# Mutating a minibinder against a YceI family protein

A tyrosine on a loop of the target, with a leucine next to it, is the landmark of this site. The target is a YceI family protein from Bdellovibrionota, possibly just one domain of it, and the binder is a helical minibinder of 94 residues. All structures and binding effects here come from computation, with nothing measured.

Target: MKLFVALSFALISSFALAESKVTLFVTLSPAGSFQAVSKKVKGNLVKQGDNFTADKITVSIESFNTGIDLRDEHTWKHMNSSKHPKATLTDLKAQGGKATAMLEVNGEKRPVNITYTTKNDEVVAKFSVKASDFKMAKAEYLGVGVEDTINVETILPYKAK

Starting binder: NKEEFKKIVSKLSEEEKKQVVLEFKEILSEAALAVIFVEDKEQVKPLKKLIKRAKELMKQEDIDLVEALEIIEEIDENIEKVEKYMKEKKKKNQ

The two are predicted to dock like this:
Amino acid sequence: MKLFVALSFALISSFALAESKVTLFVTLSPAGSFQAVSKKVKGNLVKQGDNFTADKITVSIESFNTGIDLRDEHTWKHMNSSKHPKATLTDLKAQGGKATAMLEVNGEKRPVNITYTTKNDEVVAKFSVKASDFKMAKAEYLGVGVEDTINVETILPYKAK
Amino acid sequence: NKEEFKKIVSKLSEEEKKQVVLEFKEILSEAALAVIFVEDKEQVKPLKKLIKRAKELMKQEDIDLVEALEIIEEIDENIEKVEKYMKEKKKKNQ
């Protein structure tokens, strides 16, 4: 520690105001991590009683930033942004802190199981995906690199009906 | 400098020794990312050799901390060199 440069992520804190945000938590093997963050999520989340609905929620892959310009470009290429520029969530069925949806990334569509909480006028949703389920090439060299499971946190404002 | 690292290791607390192992594993992961993503593979050849050396060290039950510090230093130097080259390459292409 005293003689070493630790690589760490700068955490960007949101104050008081509701903002849409998607954070990808990337774990490295054998150790380390980084986050990829986007604040450019599109979609209208509506609360109806205890249910949430939305038509389609999208985020541009190239809107994700990791805090390091070179790593941003590598992340976008790894997610095949030139051919599939958006991640898309459809078929949202949300009630009681649990939701299901279909996530499309890199042209691959997979169901996801989501847990969420509601605070003020926002939903904080969490789920995990395996990058291999979306046919992303394994980012490793000699067994060292990016772990397959990616944890996702999404913060979205909603409108009540 | 191996002798300097021996002196450093002899003064480390048990907690500090754990931090050296953690830093070693973290910088190994960052070296691998550079090898995977940097297009100019000649620039990452030294990192490939260091990753192999690091993986051999990780087979030890009690990792030799002097060797770990040497590898950390070398990886850090080579990552900085790669980052500098990539920055300069981007400036030229603008």

The binder's second and third helices meet two target loops, one carrying Pro30 and the other Tyr141, Leu142 and Val144. The binder also reaches a target helix bearing Leu70, His74 and His78. Mutations are always in the binder, and each mutant is built on and compared with the incumbent, the best design so far.

## Leucine 28 to phenylalanine

Binder Leu28 sits in the second helix, against target Pro30 and Val144. After this mutation, the binder is predicted to hold the target far more loosely than the incumbent does. Phenylalanine keeps both partners, but binder Lys52 loses target Leu142. The ring may be too bulky between the loops.

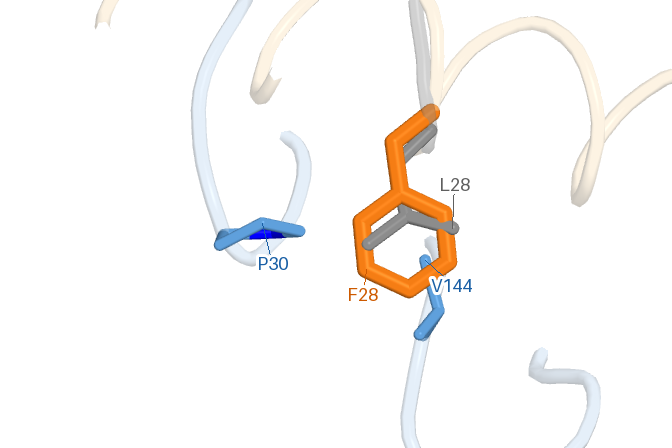
Leucine 28 to phenylalanine beside target Pro30 and Val144, with the old side chain gray, the new one orange and target residues blue. Each close-up shows one of several predicted models, with close polar atoms joined by dashes; the description keeps to bonds found in a majority of the models.

## Glutamate 23 to glutamine, leucine 28 to alanine, phenylalanine 37 to tyrosine, lysine 48 to glutamine

Glu23 has no steady partner, Leu28 bridges the target loops, Phe37 rests on target His74 and His78, and Lys48 lies against target Tyr141. With these mutations, predicted affinity falls sharply. No reliable pose emerges. Alanine may leave a gap between the loops, but the blame cannot be assigned.

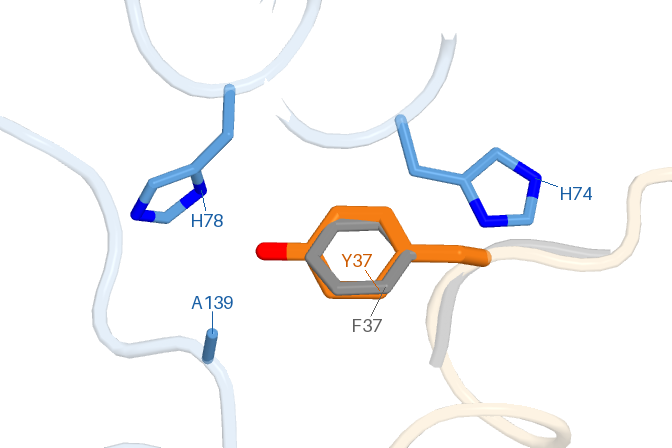
Phenylalanine 37 to tyrosine, overlaid on the earlier pose, with target His74, His78 and Ala139.

## Glutamate 30 to lysine, isoleucine 36 to alanine, phenylalanine 37 to tryptophan, lysine 55 to glutamine

Glu30 makes no steady contact, Ile36 touches target Ala139 and Glu140, and Phe37 meets the histidines. Lys55, in the third helix, lies against target Leu142 and Val144 and hydrogen bonds to the Leu142 backbone. The set is predicted to be binding-neutral, so the incumbent stays.

Ala36 keeps its partners, Gln55 keeps the hydrogen bond, and Trp37 trades target His78 for Arg71 and Ala139. Gains and losses may cancel.

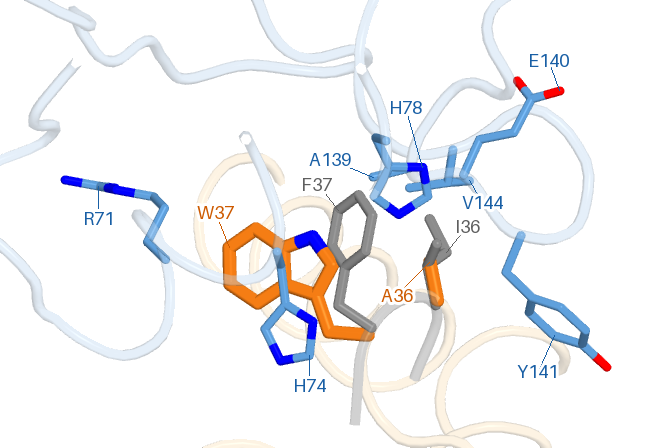
Phenylalanine 37 to tryptophan and isoleucine 36 to alanine, near target Arg71, His74, His78, Ala139 and Glu140.

## Glutamate 30 to tyrosine, isoleucine 72 to methionine, methionine 86 to isoleucine

None of the three original residues steadily touches the target. With all three replaced, computed binding is down against the incumbent. Tyr30 reaches target Leu28 and Ile86 reaches target Leu70, so the new contacts do not explain the loss.

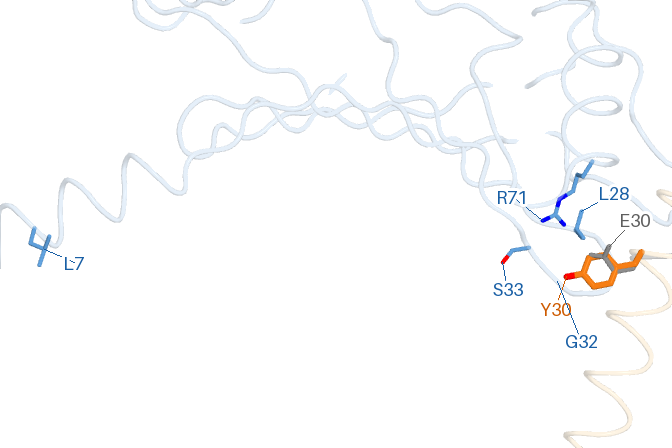
Glutamate 30 to tyrosine, with target Leu28, Gly32, Ser33 and Arg71.

## Leucine 33 to tyrosine, isoleucine 36 to asparagine, isoleucine 72 to tyrosine

Leu33 packs against target Leu28, Ile36 covers target Ala139 and Glu140, and Ile72 has no steady partner. I'd sum up the prediction as much worse. The mutant has no dependable pose, possibly because polar groups now intrude on hydrophobic packing.

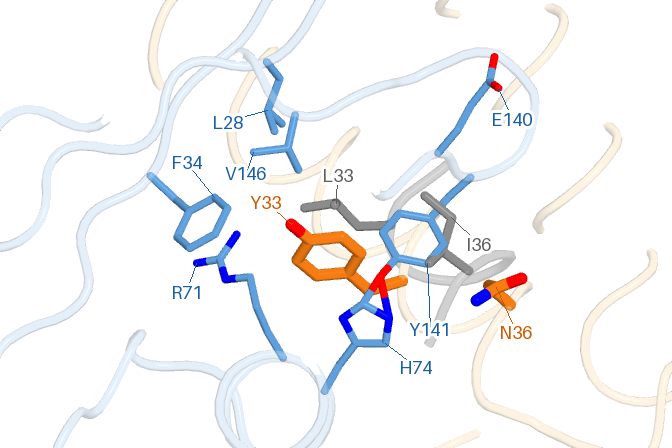
Leucine 33 to tyrosine and isoleucine 36 to asparagine, near target Leu28, Phe34, Glu140 and Tyr141.

## Methionine 86 to glutamate

Met86, in the fourth helix, has no lasting target contact. After this mutation, the binder is predicted to hold on more tightly, and the mutant becomes the incumbent.

Glu86 packs against target Leu70, presumably through its methylene groups. Isoleucine reached that leucine too, in a mutant that fared worse, so glutamate's charge or its comfort at a solvent-exposed edge may also matter.

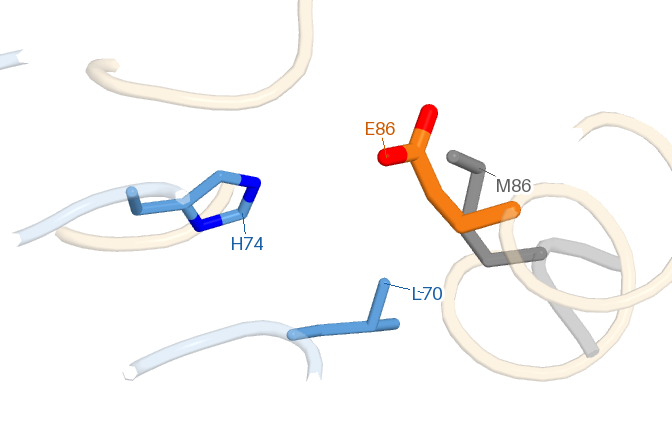
Methionine 86 to glutamate, with target Leu70 and His74.

## Phenylalanine 37 to tyrosine

Phe37, at the end of the second helix, now touches target His74, His78 and Ala139. When it alone changes, predicted affinity drops steeply.

Tyrosine adds a hydrogen bond to target His78 and touches Lys77, but binder Leu33 loses target Leu28, and binder Glu26 loses target Ala31. In this background, accommodating the hydroxyl may disturb packing farther along the helix.

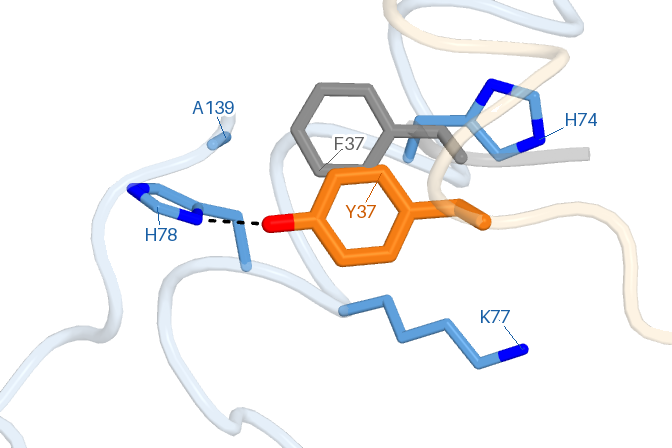
Phenylalanine 37 to tyrosine, with target His74, Lys77, His78 and Ala139.

## Leucine 33 to tryptophan, phenylalanine 37 to tyrosine, lysine 48 to alanine, glutamate 83 to serine

Leu33 meets target Leu28, Phe37 the histidines and Ala139, and Lys48 target Tyr141, while Glu83 grazes target Leu70. Together these mutations are a large predicted loss for binding.

Trp33 reaches deep toward target Phe34, Arg71 and Val146, and Tyr37 bonds to His78. However, the pose shifts: binder Lys25 and Leu28 leave target Pro30, and Ala48 touches target Leu142 instead of Tyr141. The bulky indole may be levering the helix out of place.

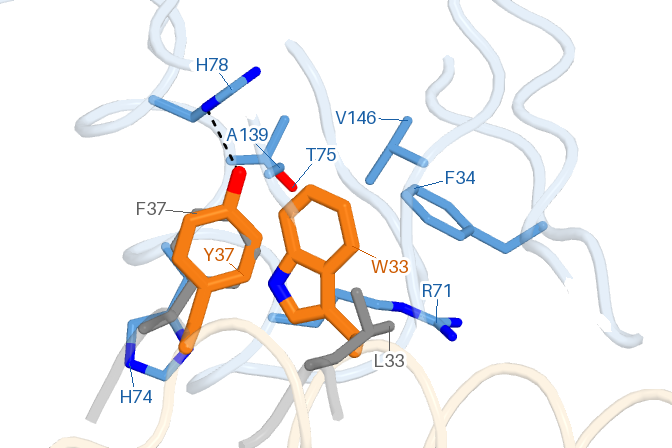
Leucine 33 to tryptophan and phenylalanine 37 to tyrosine, among target Phe34, Arg71, His74, His78 and Val146.

## Phenylalanine 5 to leucine, lysine 48 to leucine, isoleucine 51 to leucine, glutamate 86 to isoleucine

Phe5, in the first helix, has no steady target contact. Lys48 and Ile51 both pack against target Tyr141, and Glu86 against target Leu70. For this mutant, modelled binding is far down, with no trustworthy pose. Reshaping the tyrosine's seat and giving up Glu86 are both plausible causes.

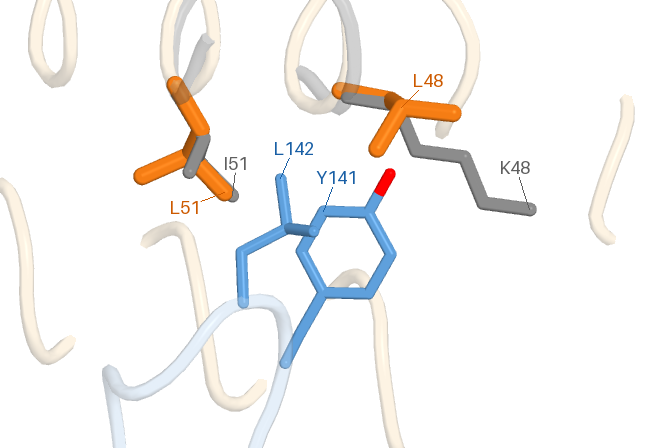
Isoleucine 51 to leucine and lysine 48 to leucine, overlaid on the earlier pose, with target Tyr141 and Leu142.

## Alanine 34 to leucine, phenylalanine 37 to tyrosine, aspartate 62 to asparagine

Ala34 and the loop residue Asp62 lack steady partners, while Phe37 sits on target His74, His78 and Ala139. In a word, the prediction is better, and all three mutations carry forward.

Tyr37 packs on both histidines and hydrogen bonds to His78, Leu34 brushes target Leu70 and His74, and Asn62 makes no steady contact. Since tyrosine alone fared badly, context evidently matters. Leu34 may help seat the ring, though no mutant isolates its effect.

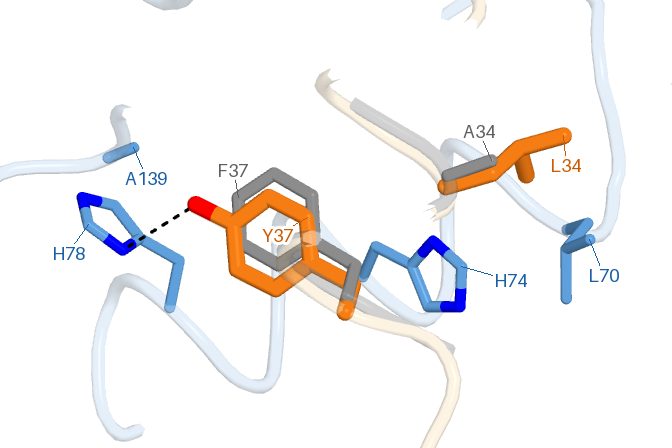
Phenylalanine 37 to tyrosine and alanine 34 to leucine, with target Leu70, His74, His78 and Ala139.

## Lysine 25 to arginine, serine 29 to aspartate, tyrosine 37 to glutamate, glutamate 86 to methionine

Lys25 lies on target Pro30. Binder Ser29 touches target Leu28 and hydrogen bonds to the backbone of target Ser29 and Ala31. Tyr37 holds the histidines, and Glu86 meets target Leu70. After these mutations, the predicted hold is far looser, and no convincing pose is found. Aspartate may suit the close backbone contact poorly, and glutamate removes the ring at 37.

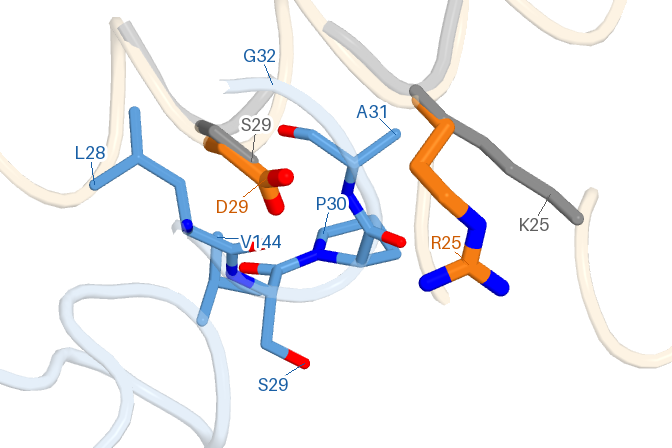
Serine 29 to aspartate and lysine 25 to arginine, overlaid on the earlier pose, with target Leu28, Ser29, Pro30 and Ala31.

## Phenylalanine 5 to leucine, leucine 28 to valine, leucine 34 to lysine, asparagine 62 to aspartate

Leu28 spans target Pro30 and Val144, Leu34 lightly touches the target helix, and Phe5 and Asn62 have no steady partners. With this set, predicted affinity falls.

Val28 keeps only target Val144, and Lys34 makes no steady contact. The loss may come from undoing the changes that accompanied Tyr37, though the other two mutations could contribute.

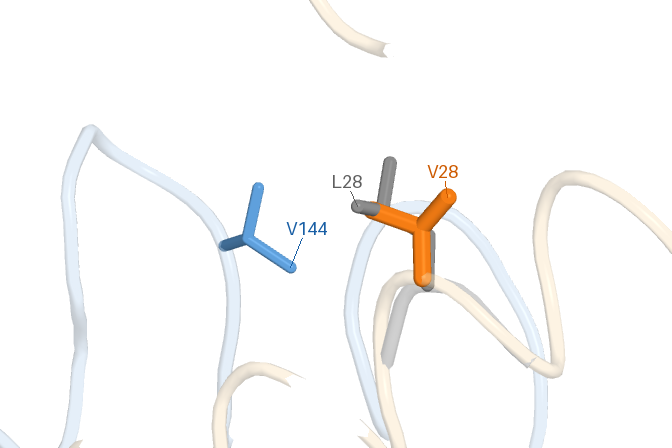
Leucine 28 to valine beside target Val144, with the old binder overlaid on the new pose.

## Leucine 28 to alanine, isoleucine 36 to glutamine, lysine 55 to proline

All three original residues touch one target loop: Leu28 at Val144, Ile36 at Ala139 and Glu140, and Lys55 at Leu142. The combination is a heavy predicted loss for binding and yields no reliable pose. Proline probably disrupts the third helix and cannot replace lysine's hydrogen bond, while the other mutations remove hydrophobic surface.

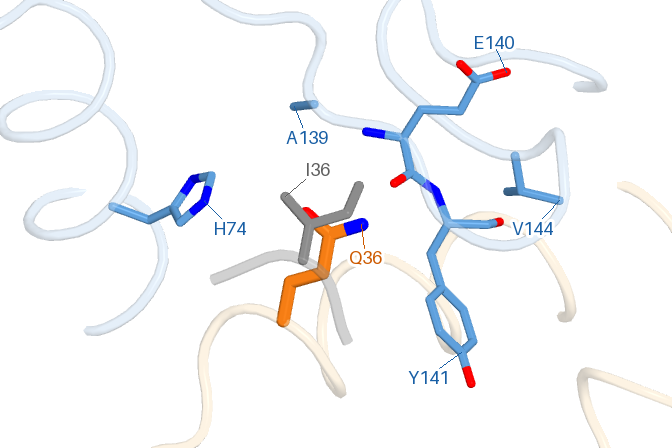
Isoleucine 36 to glutamine, with target Ala139, Glu140 and Tyr141.

## Glutamate 26 to lysine, leucine 28 to valine, isoleucine 75 to methionine, glutamate 83 to phenylalanine

Glu26 touches target Ala31, and Leu28 target Pro30 and Val144. Ile75 and Glu83, in the fourth helix, have no steady partners. Computed binding is up for this mutant, which becomes the incumbent.

Phe83 now packs against target Leu70, a natural hydrophobic pairing and a plausible but unproven source of the gain. Lys26 keeps target Ala31, Val28 keeps only Val144, and Met75 makes no steady contact. Valine has appeared in both a loss and a gain, so it seems tolerated at least.

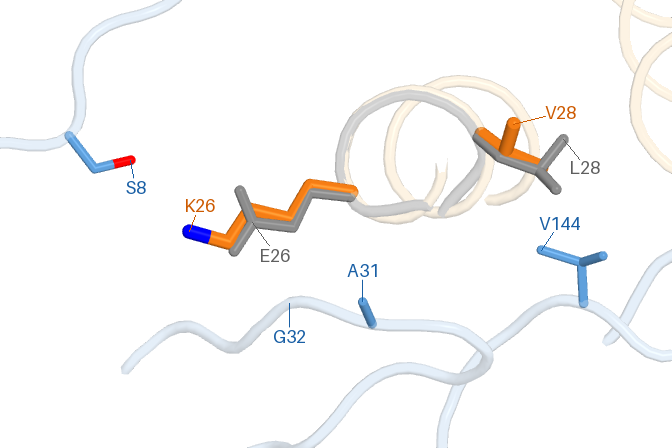
Glutamate 26 to lysine and leucine 28 to valine, with target Ala31, Gly32 and Val144 and the old binder overlaid on the new pose.

## Lysine 25 to alanine, leucine 33 to methionine, lysine 48 to leucine

These residues rest on target Pro30, Leu28 and Tyr141, respectively. My verdict on the prediction is far worse, with no credible pose. Lysine's long hydrocarbon stem can lie along a ring, and losing two such contacts may matter, though methionine could share the blame.

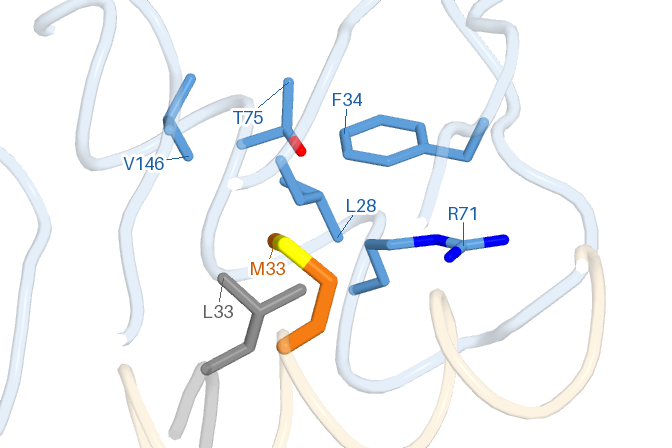
Leucine 33 to methionine, with target Leu28, Phe34 and Val146.

## What the target wants from a binder

The best design carries Lys26, Val28, Leu34, Tyr37, Asn62, Met75, Phe83 and Glu86. It is predicted to bind far better than the start, and its interface is modelled with confidence.

Final binder: NKEEFKKIVSKLSEEEKKQVVLEFKKIVSEAALLVIYVEDKEQVKPLKKLIKRAKELMKQENIDLVEALEIIEEMDENIEKVFKYEKEKKKKNQ

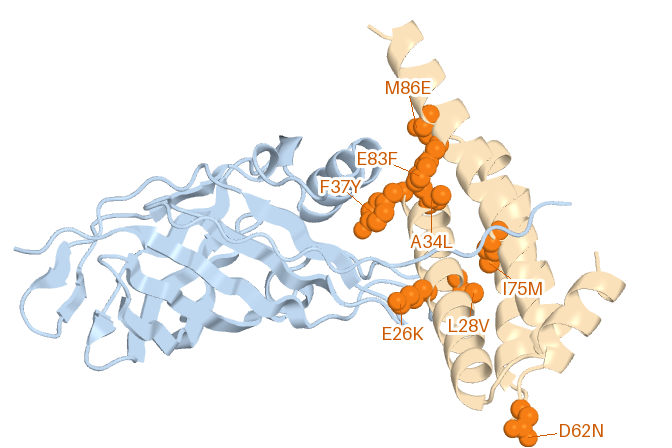
The final complex, with the target pale blue, the binder pale orange and side chains that differ from the start as orange spheres.

At the target loops, the predictions favor a modest aliphatic residue at binder position 28, Ser29 for backbone hydrogen bonds, and Leu33 against target Leu28. They favor keeping Lys25 on target Pro30, Lys48 and Ile51 on target Tyr141, and a hydrogen bond donor at 55, although these positions only changed in combinations.

At the target helix, they favor an aromatic ring at 37, with tyrosine paying off only alongside Leu34 and Asn62, and Phe83 and Glu86 against target Leu70. Binder Glu39 and Lys90 form salt bridges with target Lys77 and Glu73 but were never varied.

The predictions argue against phenylalanine at 28 and, less directly, against alanine there, large rings at 33, asparagine or glutamine at 36, and proline at 55. Extra contacts alone are a poor guide, especially when they come at the expense of the grip on the target's loops.